Designing an antibody Fv against Amylibacter thymidylate synthase

The target is a protein from Amylibacter annotated as thymidylate synthase, and the sequence used may be just one domain of it.

Target: MTIENKRFFRNQDILATTMDGEVVMMSVDDGTYFSLSSGVGALVWELLETPKSIGELVAAIQQDFEVTTKECESDVRDLLKSLQKQKLVEQEA

Starting Fv: VH: QVQLKESGPGLVAPSQSLSITCTVSGFSLTGDPVNWIRQPPGKGLEWLGMIWSKGDTFYNSALKSRLSITKDNSKSQVFLKMNSLQTDDTARYYCARTAYKRLFAPAIEYWGQGTLVTVSA VL: DIQMTQTTSSLSASLGDRVTISCRASHDIGKSLNWYQQKPDGTLKLLIYYAKYLASGVPSRFSGSGSGTDYSLTISNLEQEDVATYFCQQSLIYPLTFGGGTKLEIK

The site spans target strands (M19, E22, V24 and T32 to S37), loops (including D20, S38, F65 and V67) and helices (including V40, D75, D78 and S82 to Q86). Residues are numbered sequentially along each chain, and the binder's are labelled heavy or light.

All structures and binding outcomes here come from computation, not measurement. Each variant is made from, and compared with, the running best, initially the starting Fv.

1. Q: Light K31 forms a salt bridge with target D78, and light Y53 hydrogen-bonds to target E71 and D75. What do light K31N and Y53L do together? A: The pair is predicted to be harmful, and the Fv can no longer be placed reliably. Removing a positive charge and a hydroxyl probably leaves this acidic patch short of partners.

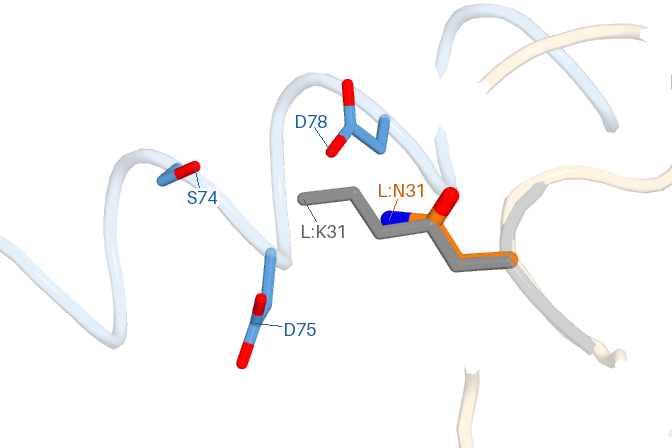
Light K31N, laid onto the earlier pose near target S74, D75 and D78, with the old side chain gray, the new one orange and target residues blue. These views use one predicted model apiece and draw its polar contacts as dashes; the description keeps to bonds found in a majority of the models.

2. Q: Light S91 in CDR-L3 only grazes target S35. How does light S91F fare? A: It ranks far worse, with no dependable binding pose. A phenyl ring may be too bulky for the space serine occupies.

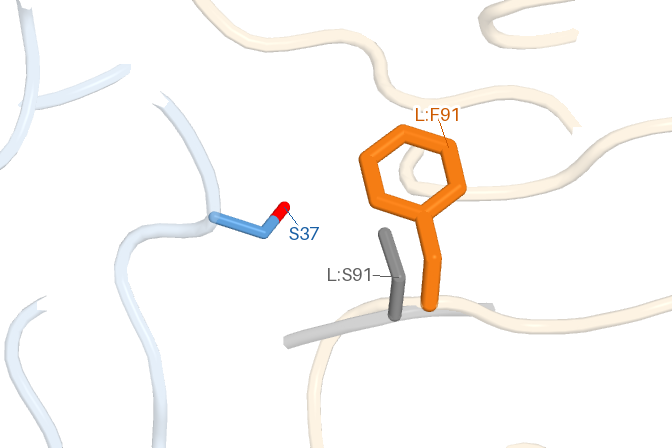
Light S91F beside target S37.

3. Q: Heavy F104 lies against target V40, D75, V76 and L79, while light I29 just reaches target S82. What follows from heavy F104L with light I29Q? A: The modelled interface deteriorates. Heavy L104 gives up that packing for a backbone hydrogen bond to target S37, and light Q29 adds nothing. Light Y50 also loses its packing on target D75, and light Y53 its hold on target E71, so the damage may be partly indirect.

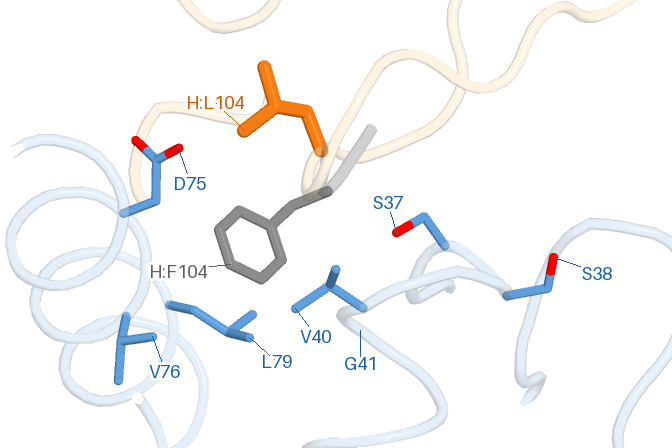
Heavy F104L among target S37, V40, D75, V76 and L79.

4. Q: Heavy W52 covers target M19 and D20, light Y94 rests on target Y33 and S35, and both hydrogen-bond to target E22. What is the effect of heavy W52V with light Y94F? A: They are predicted to be strongly deleterious, and no reliable pose emerges. Neither replacement can donate a side-chain hydrogen bond to target E22, and valine offers little surface; either loss could contribute.

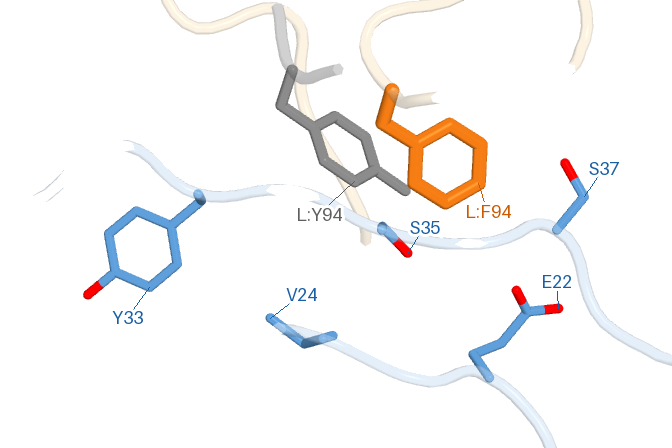
Light Y94F near target E22, V24, Y33 and S35.

5. Q: Heavy W52 touches target M19, D20 and E22, and heavy P106 sits against target S37. How do heavy W52F and P106S compare? A: The pair is predicted to be neutral, and the running best stays. Heavy F52 contacts the same residues without the hydrogen bond, while heavy S106 has no lasting contact. An aromatic ring may be enough at heavy 52, helped perhaps by new packing from heavy F58 and Y100.

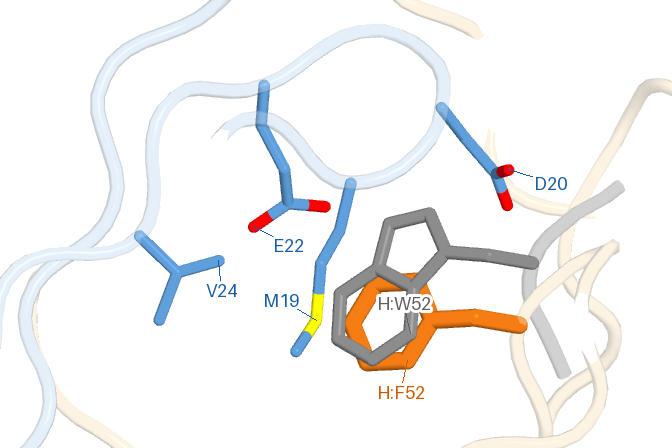
Heavy W52F beside target M19, D20, E22 and V24.

6. Q: Heavy Y100 lies over target D20, E22 and S37 and, like light Y94, hydrogen-bonds to target E22. What happens with heavy Y100R and light Y94F? A: This variant ranks worse. Light F94 keeps its packing and its backbone bond to target Y33, but heavy R100 only skims target S38. Contacts gained elsewhere apparently cannot replace the tyrosine bonds to target E22.

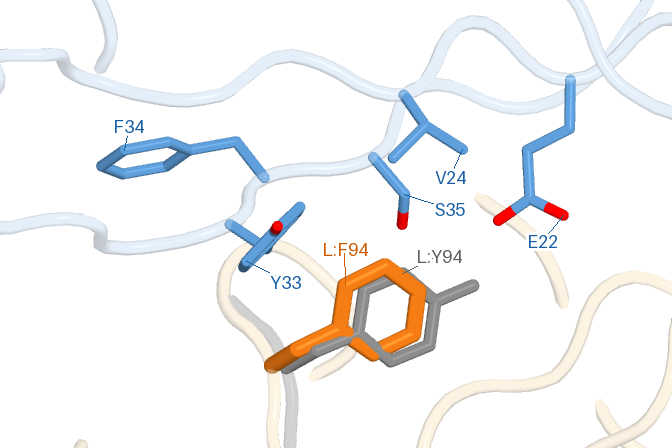
Light Y94F with target E22, V24, Y33, F34 and S35.

7. Q: Heavy P33 in CDR-H1 lightly touches target D20. What does heavy P33L do? A: It is predicted to be deleterious, and the pose becomes uncertain. So faint a contact does not explain this; proline may help shape the loop.

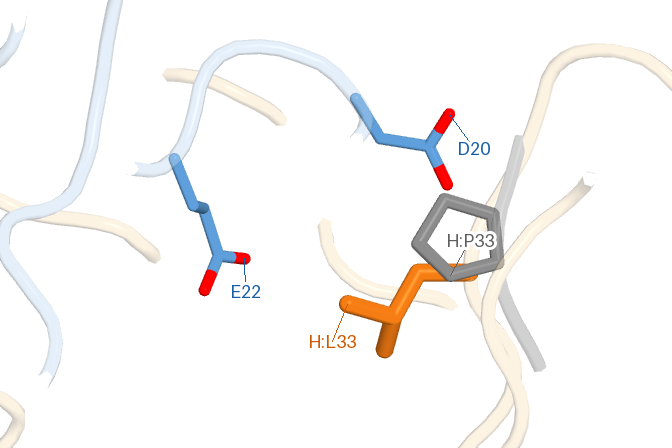
Heavy P33L near target D20 and E22.

8. Q: Heavy D56 in CDR-H2 rests against target M19. How does heavy D56L rank? A: It ranks worse, without a trustworthy pose. Leucine would seem to suit a methionine neighbor, so the contacts offer no clear reason.

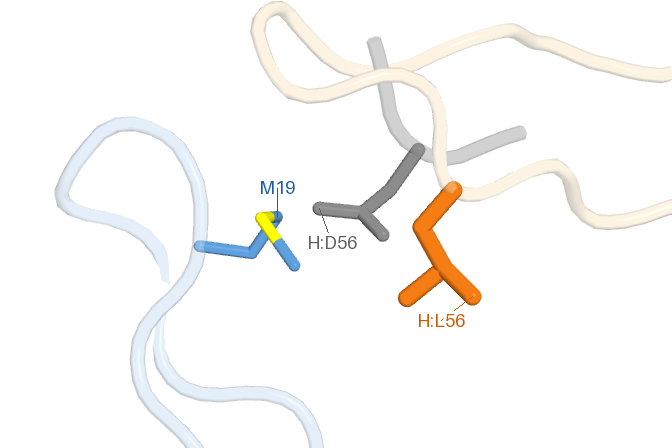
Heavy D56L beside target M19.

9. Q: Heavy P33 borders target D20, and heavy Y100 hydrogen-bonds to target E22. What comes of heavy P33R with Y100F? A: Together they are predicted to be harmful. Heavy R33 gains a salt bridge to target E22 and bonds to the backbone of target M19 and D20, while heavy F100 loses its hydrogen bond and its packing on target D20. The lost hydroxyl or proline may outweigh those gains.

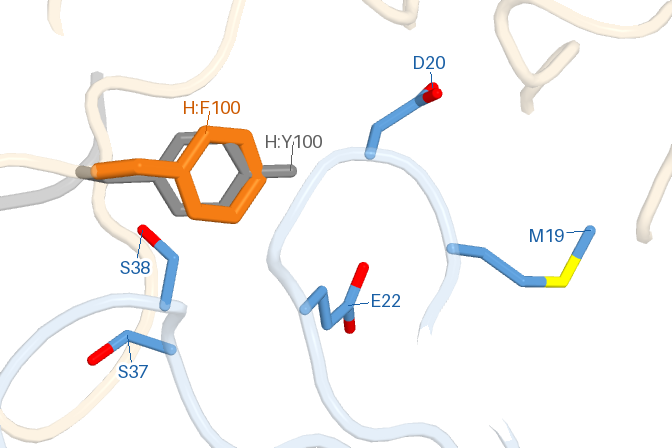
Heavy Y100F near target D20, E22 and S37.

10. Q: Light L92 makes a backbone-to-backbone hydrogen bond with target S35. What is the result of light L92F? A: The change is predicted to be beneficial and joins the running best. The backbone bond survives, and the ring now nestles against target F34, L83 and Q86, probably covering a largely hydrophobic patch that leucine left open. Light D28 also gains a hydrogen bond to target S82.

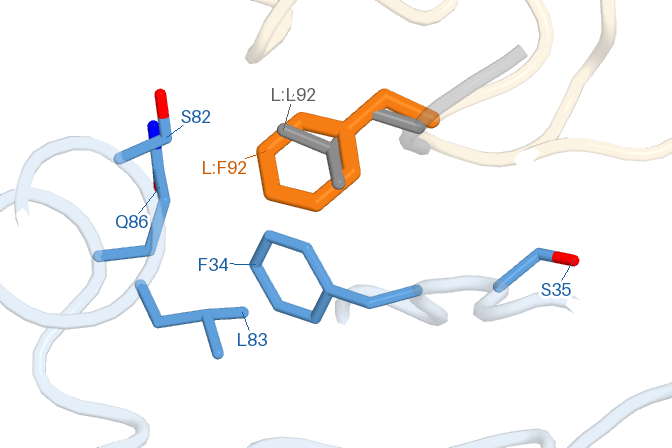
Light L92F among target F34, S35, S82, L83 and Q86.

11. Q: Heavy F104 contacts target V40, D75 and L79, while light Y94 engages target E22, Y33 and S35. How do heavy F104L and light Y94Q fare? A: They rank far worse, and the model finds no convincing pose. Losing both the ring and the hydroxyl of light Y94 is a plausible cause, though the heavy change may share responsibility.

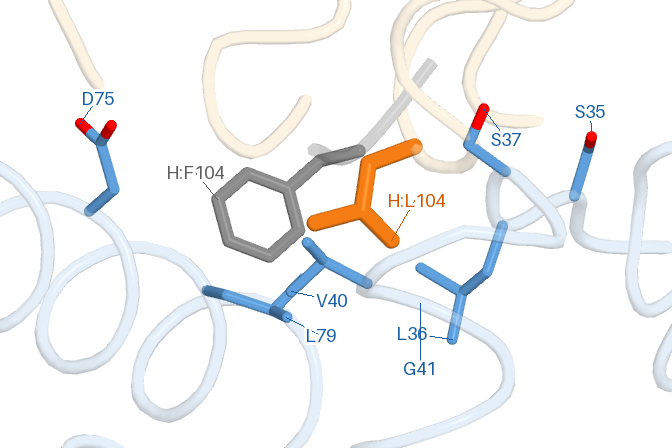
Heavy F104L, laid onto the earlier pose near target S37, V40, D75 and L79.

12. Q: Heavy F104 lies against target V40, D75 and L79, and heavy A105 brushes target S37. What do heavy F104S and A105G do? A: The modelled interface improves, and both changes are carried forward. Heavy S104 only grazes target L36 and S37, but heavy G105 makes a backbone hydrogen bond to target S37. Small residues at both positions may let CDR-H3 settle closer to the strand, which the leucine variants, still carrying heavy A105, may not allow.

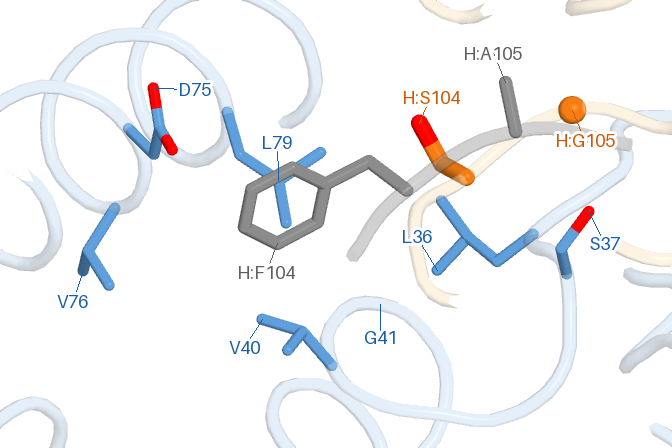
Heavy F104S and A105G near target L36, S37, V40, D75 and L79.

13. Q: Light D28 now forms a salt bridge with target K85 and hydrogen bonds with target S82 and Q86, while light Y53 bonds to target E71. What follows from light D28G with Y53N? A: The pair is predicted to be very harmful. Light G28 hardly reaches target S82, light N53 makes no stable contact, and light K52 loses its salt bridge to target D75. The light chain probably depends on such polar links to the helical surface.

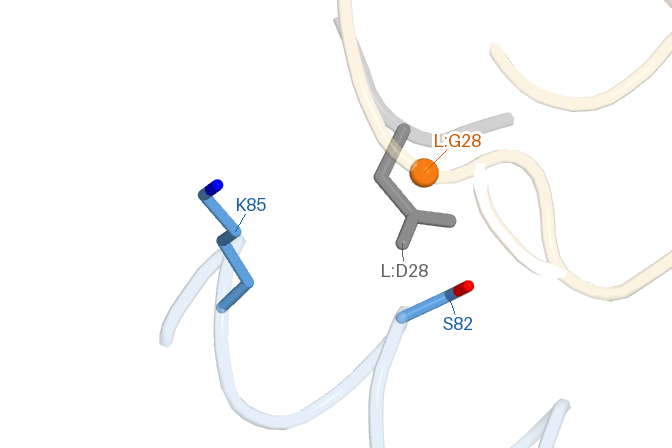
Light D28G beside target S82 and K85.

14. Q: Heavy P33 now sits against target D20, and heavy Y100 covers target D20, G21 and E22. How do heavy P33G and Y100F compare? A: The modelled interface deteriorates. Heavy G33 gains a backbone bond to target D20, but heavy F100 cannot hydrogen-bond to target E22. As in variant 9, the missing hydroxyl and missing proline are both candidate causes.

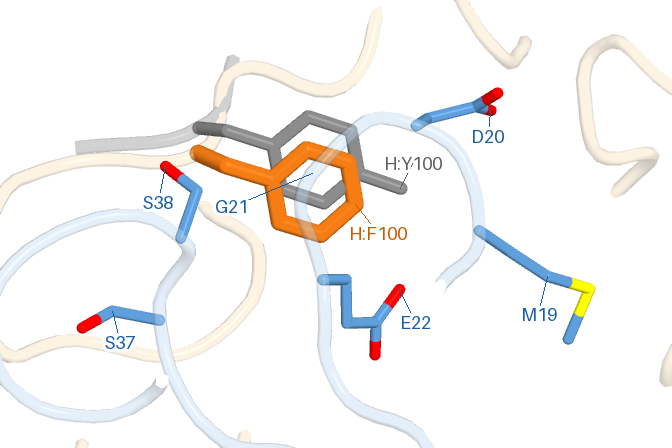
Heavy Y100F near target D20, G21 and E22.

15. Q: Heavy K101 skims target S37 and S38, and heavy P106 makes slight contact with target E22, S35 and S37. What happens with heavy K101Y and P106K? A: The variant ranks far better and becomes the running best. Heavy K106 forms a salt bridge with target E22, hydrogen-bonds to target S35 and lies along target S37. Heavy Y101 just reaches target S38, and heavy L103 gains a backbone bond with target V40. Lysine's reach and charge, which the serine in variant 5 lacks, offer a likely explanation, although neither change is tested alone.

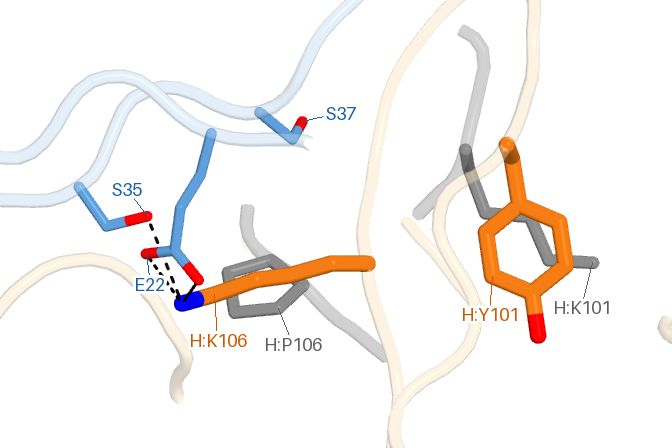
Heavy P106K and K101Y with target E22, S35 and S37.

16. Q: Heavy Y100 covers target D20 to E22, and heavy Y101 brushes target S38. What is the effect of heavy Y100R with Y101S? A: It is predicted to be deleterious. Neither new residue holds a contact, and the hydrogen bonds from heavy L103 to target V40 and heavy K106 to target S35 disappear, despite gains near target S38 and G39. Arginine again seems a poor substitute for this tyrosine, even beside acidic residues.

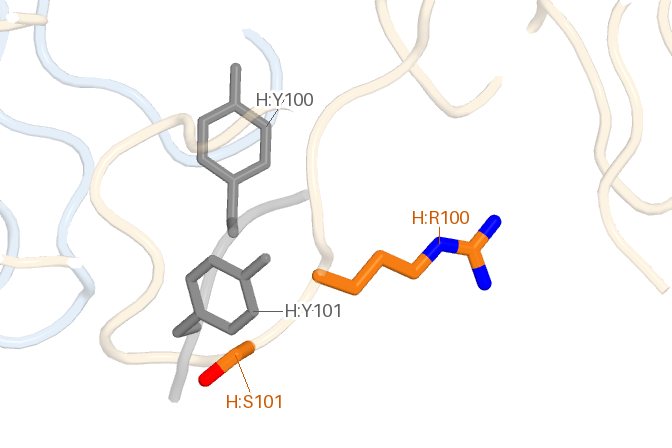
Heavy Y100R and Y101S, with the old binder laid onto the new pose and no target residue near enough to draw.

17. Q: Heavy G31 grazes target D20, and heavy R102 lightly touches target S38, G39 and F65. What do heavy G31D and R102Y do? A: They are predicted to be harmless but bring no advantage, so neither is kept. Heavy D31 stays peripheral, while heavy Y102 rests on target F65 and hydrogen-bonds to the backbone of target D64. These edge contacts may contribute little.

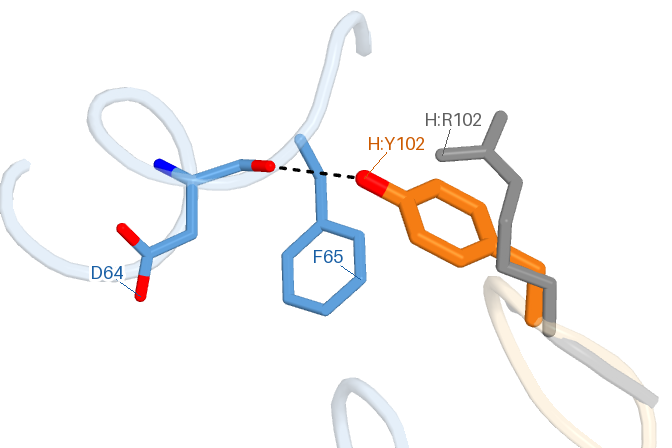
Heavy R102Y beside target D64 and F65.

18. Q: Heavy R102 skims target S38, G39 and F65, and light S91 skims target S35. How does heavy R102F with light S91R rank? A: It ranks worse. Heavy F102 presses against those same residues, but light R91 gains little, heavy L103 loses its hold on target V40, and heavy W52 no longer packs against target E22. Crowding at light 91 would fit variant 2, though a cost from heavy F102 cannot be excluded.

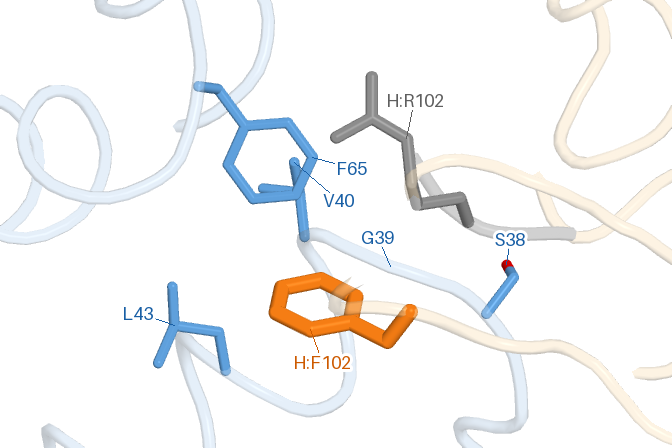
Heavy R102F near target S38, G39, V40 and F65.

The overall best is variant 15, which carries light L92F and heavy K101Y, F104S, A105G and P106K. It ranks far better than the start, with a confidently predicted interface.

Final Fv: VH: QVQLKESGPGLVAPSQSLSITCTVSGFSLTGDPVNWIRQPPGKGLEWLGMIWSKGDTFYNSALKSRLSITKDNSKSQVFLKMNSLQTDDTARYYCARTAYYRLSGKAIEYWGQGTLVTVSA VL: DIQMTQTTSSLSASLGDRVTISCRASHDIGKSLNWYQQKPDGTLKLLIYYAKYLASGVPSRFSGSGSGTDYSLTISNLEQEDVATYFCQQSFIYPLTFGGGTKLEIK

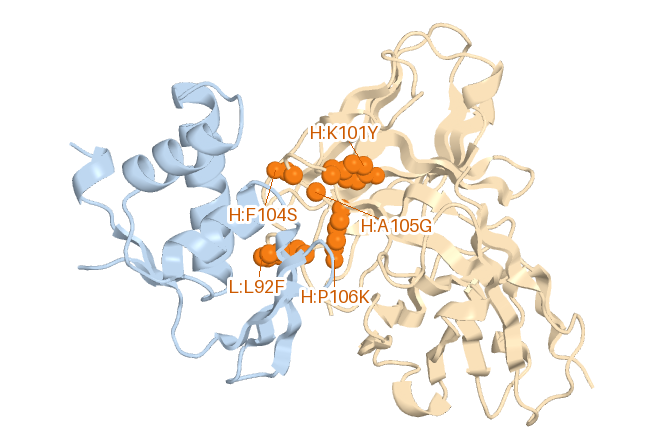
The final complex, with the target pale blue, the binder pale orange and side chains that differ from the start as orange spheres.

The predictions favor a binder that surrounds target E22 with hydrogen-bond donors and a positive charge: tyrosines at heavy 100 and light 94, and lysine at heavy 106. Nearby, they favor an aromatic ring at heavy 52 over target M19 and D20, with heavy S53 bonding to target D20. Phenylalanine at light 92, against target F34, L83 and Q86, is the only gain isolated to a single change.

Backbone hydrogen bonds also carry the modelled interface, from light Y94 and F92 to target Y33 and S35, and from heavy G105 and L103 to target S37 and V40. Small residues at heavy 104 and 105 are favored as a pair. On the helices, the favored design matches charges, with light D28 opposite target K85 and light K31 opposite target D78.

The predictions argue against bulk at light 91 and against replacing heavy P33 or putting leucine at heavy 56. Variants that replace heavy Y100, light Y94 or light Y53 all rank lower too, though each includes a second change.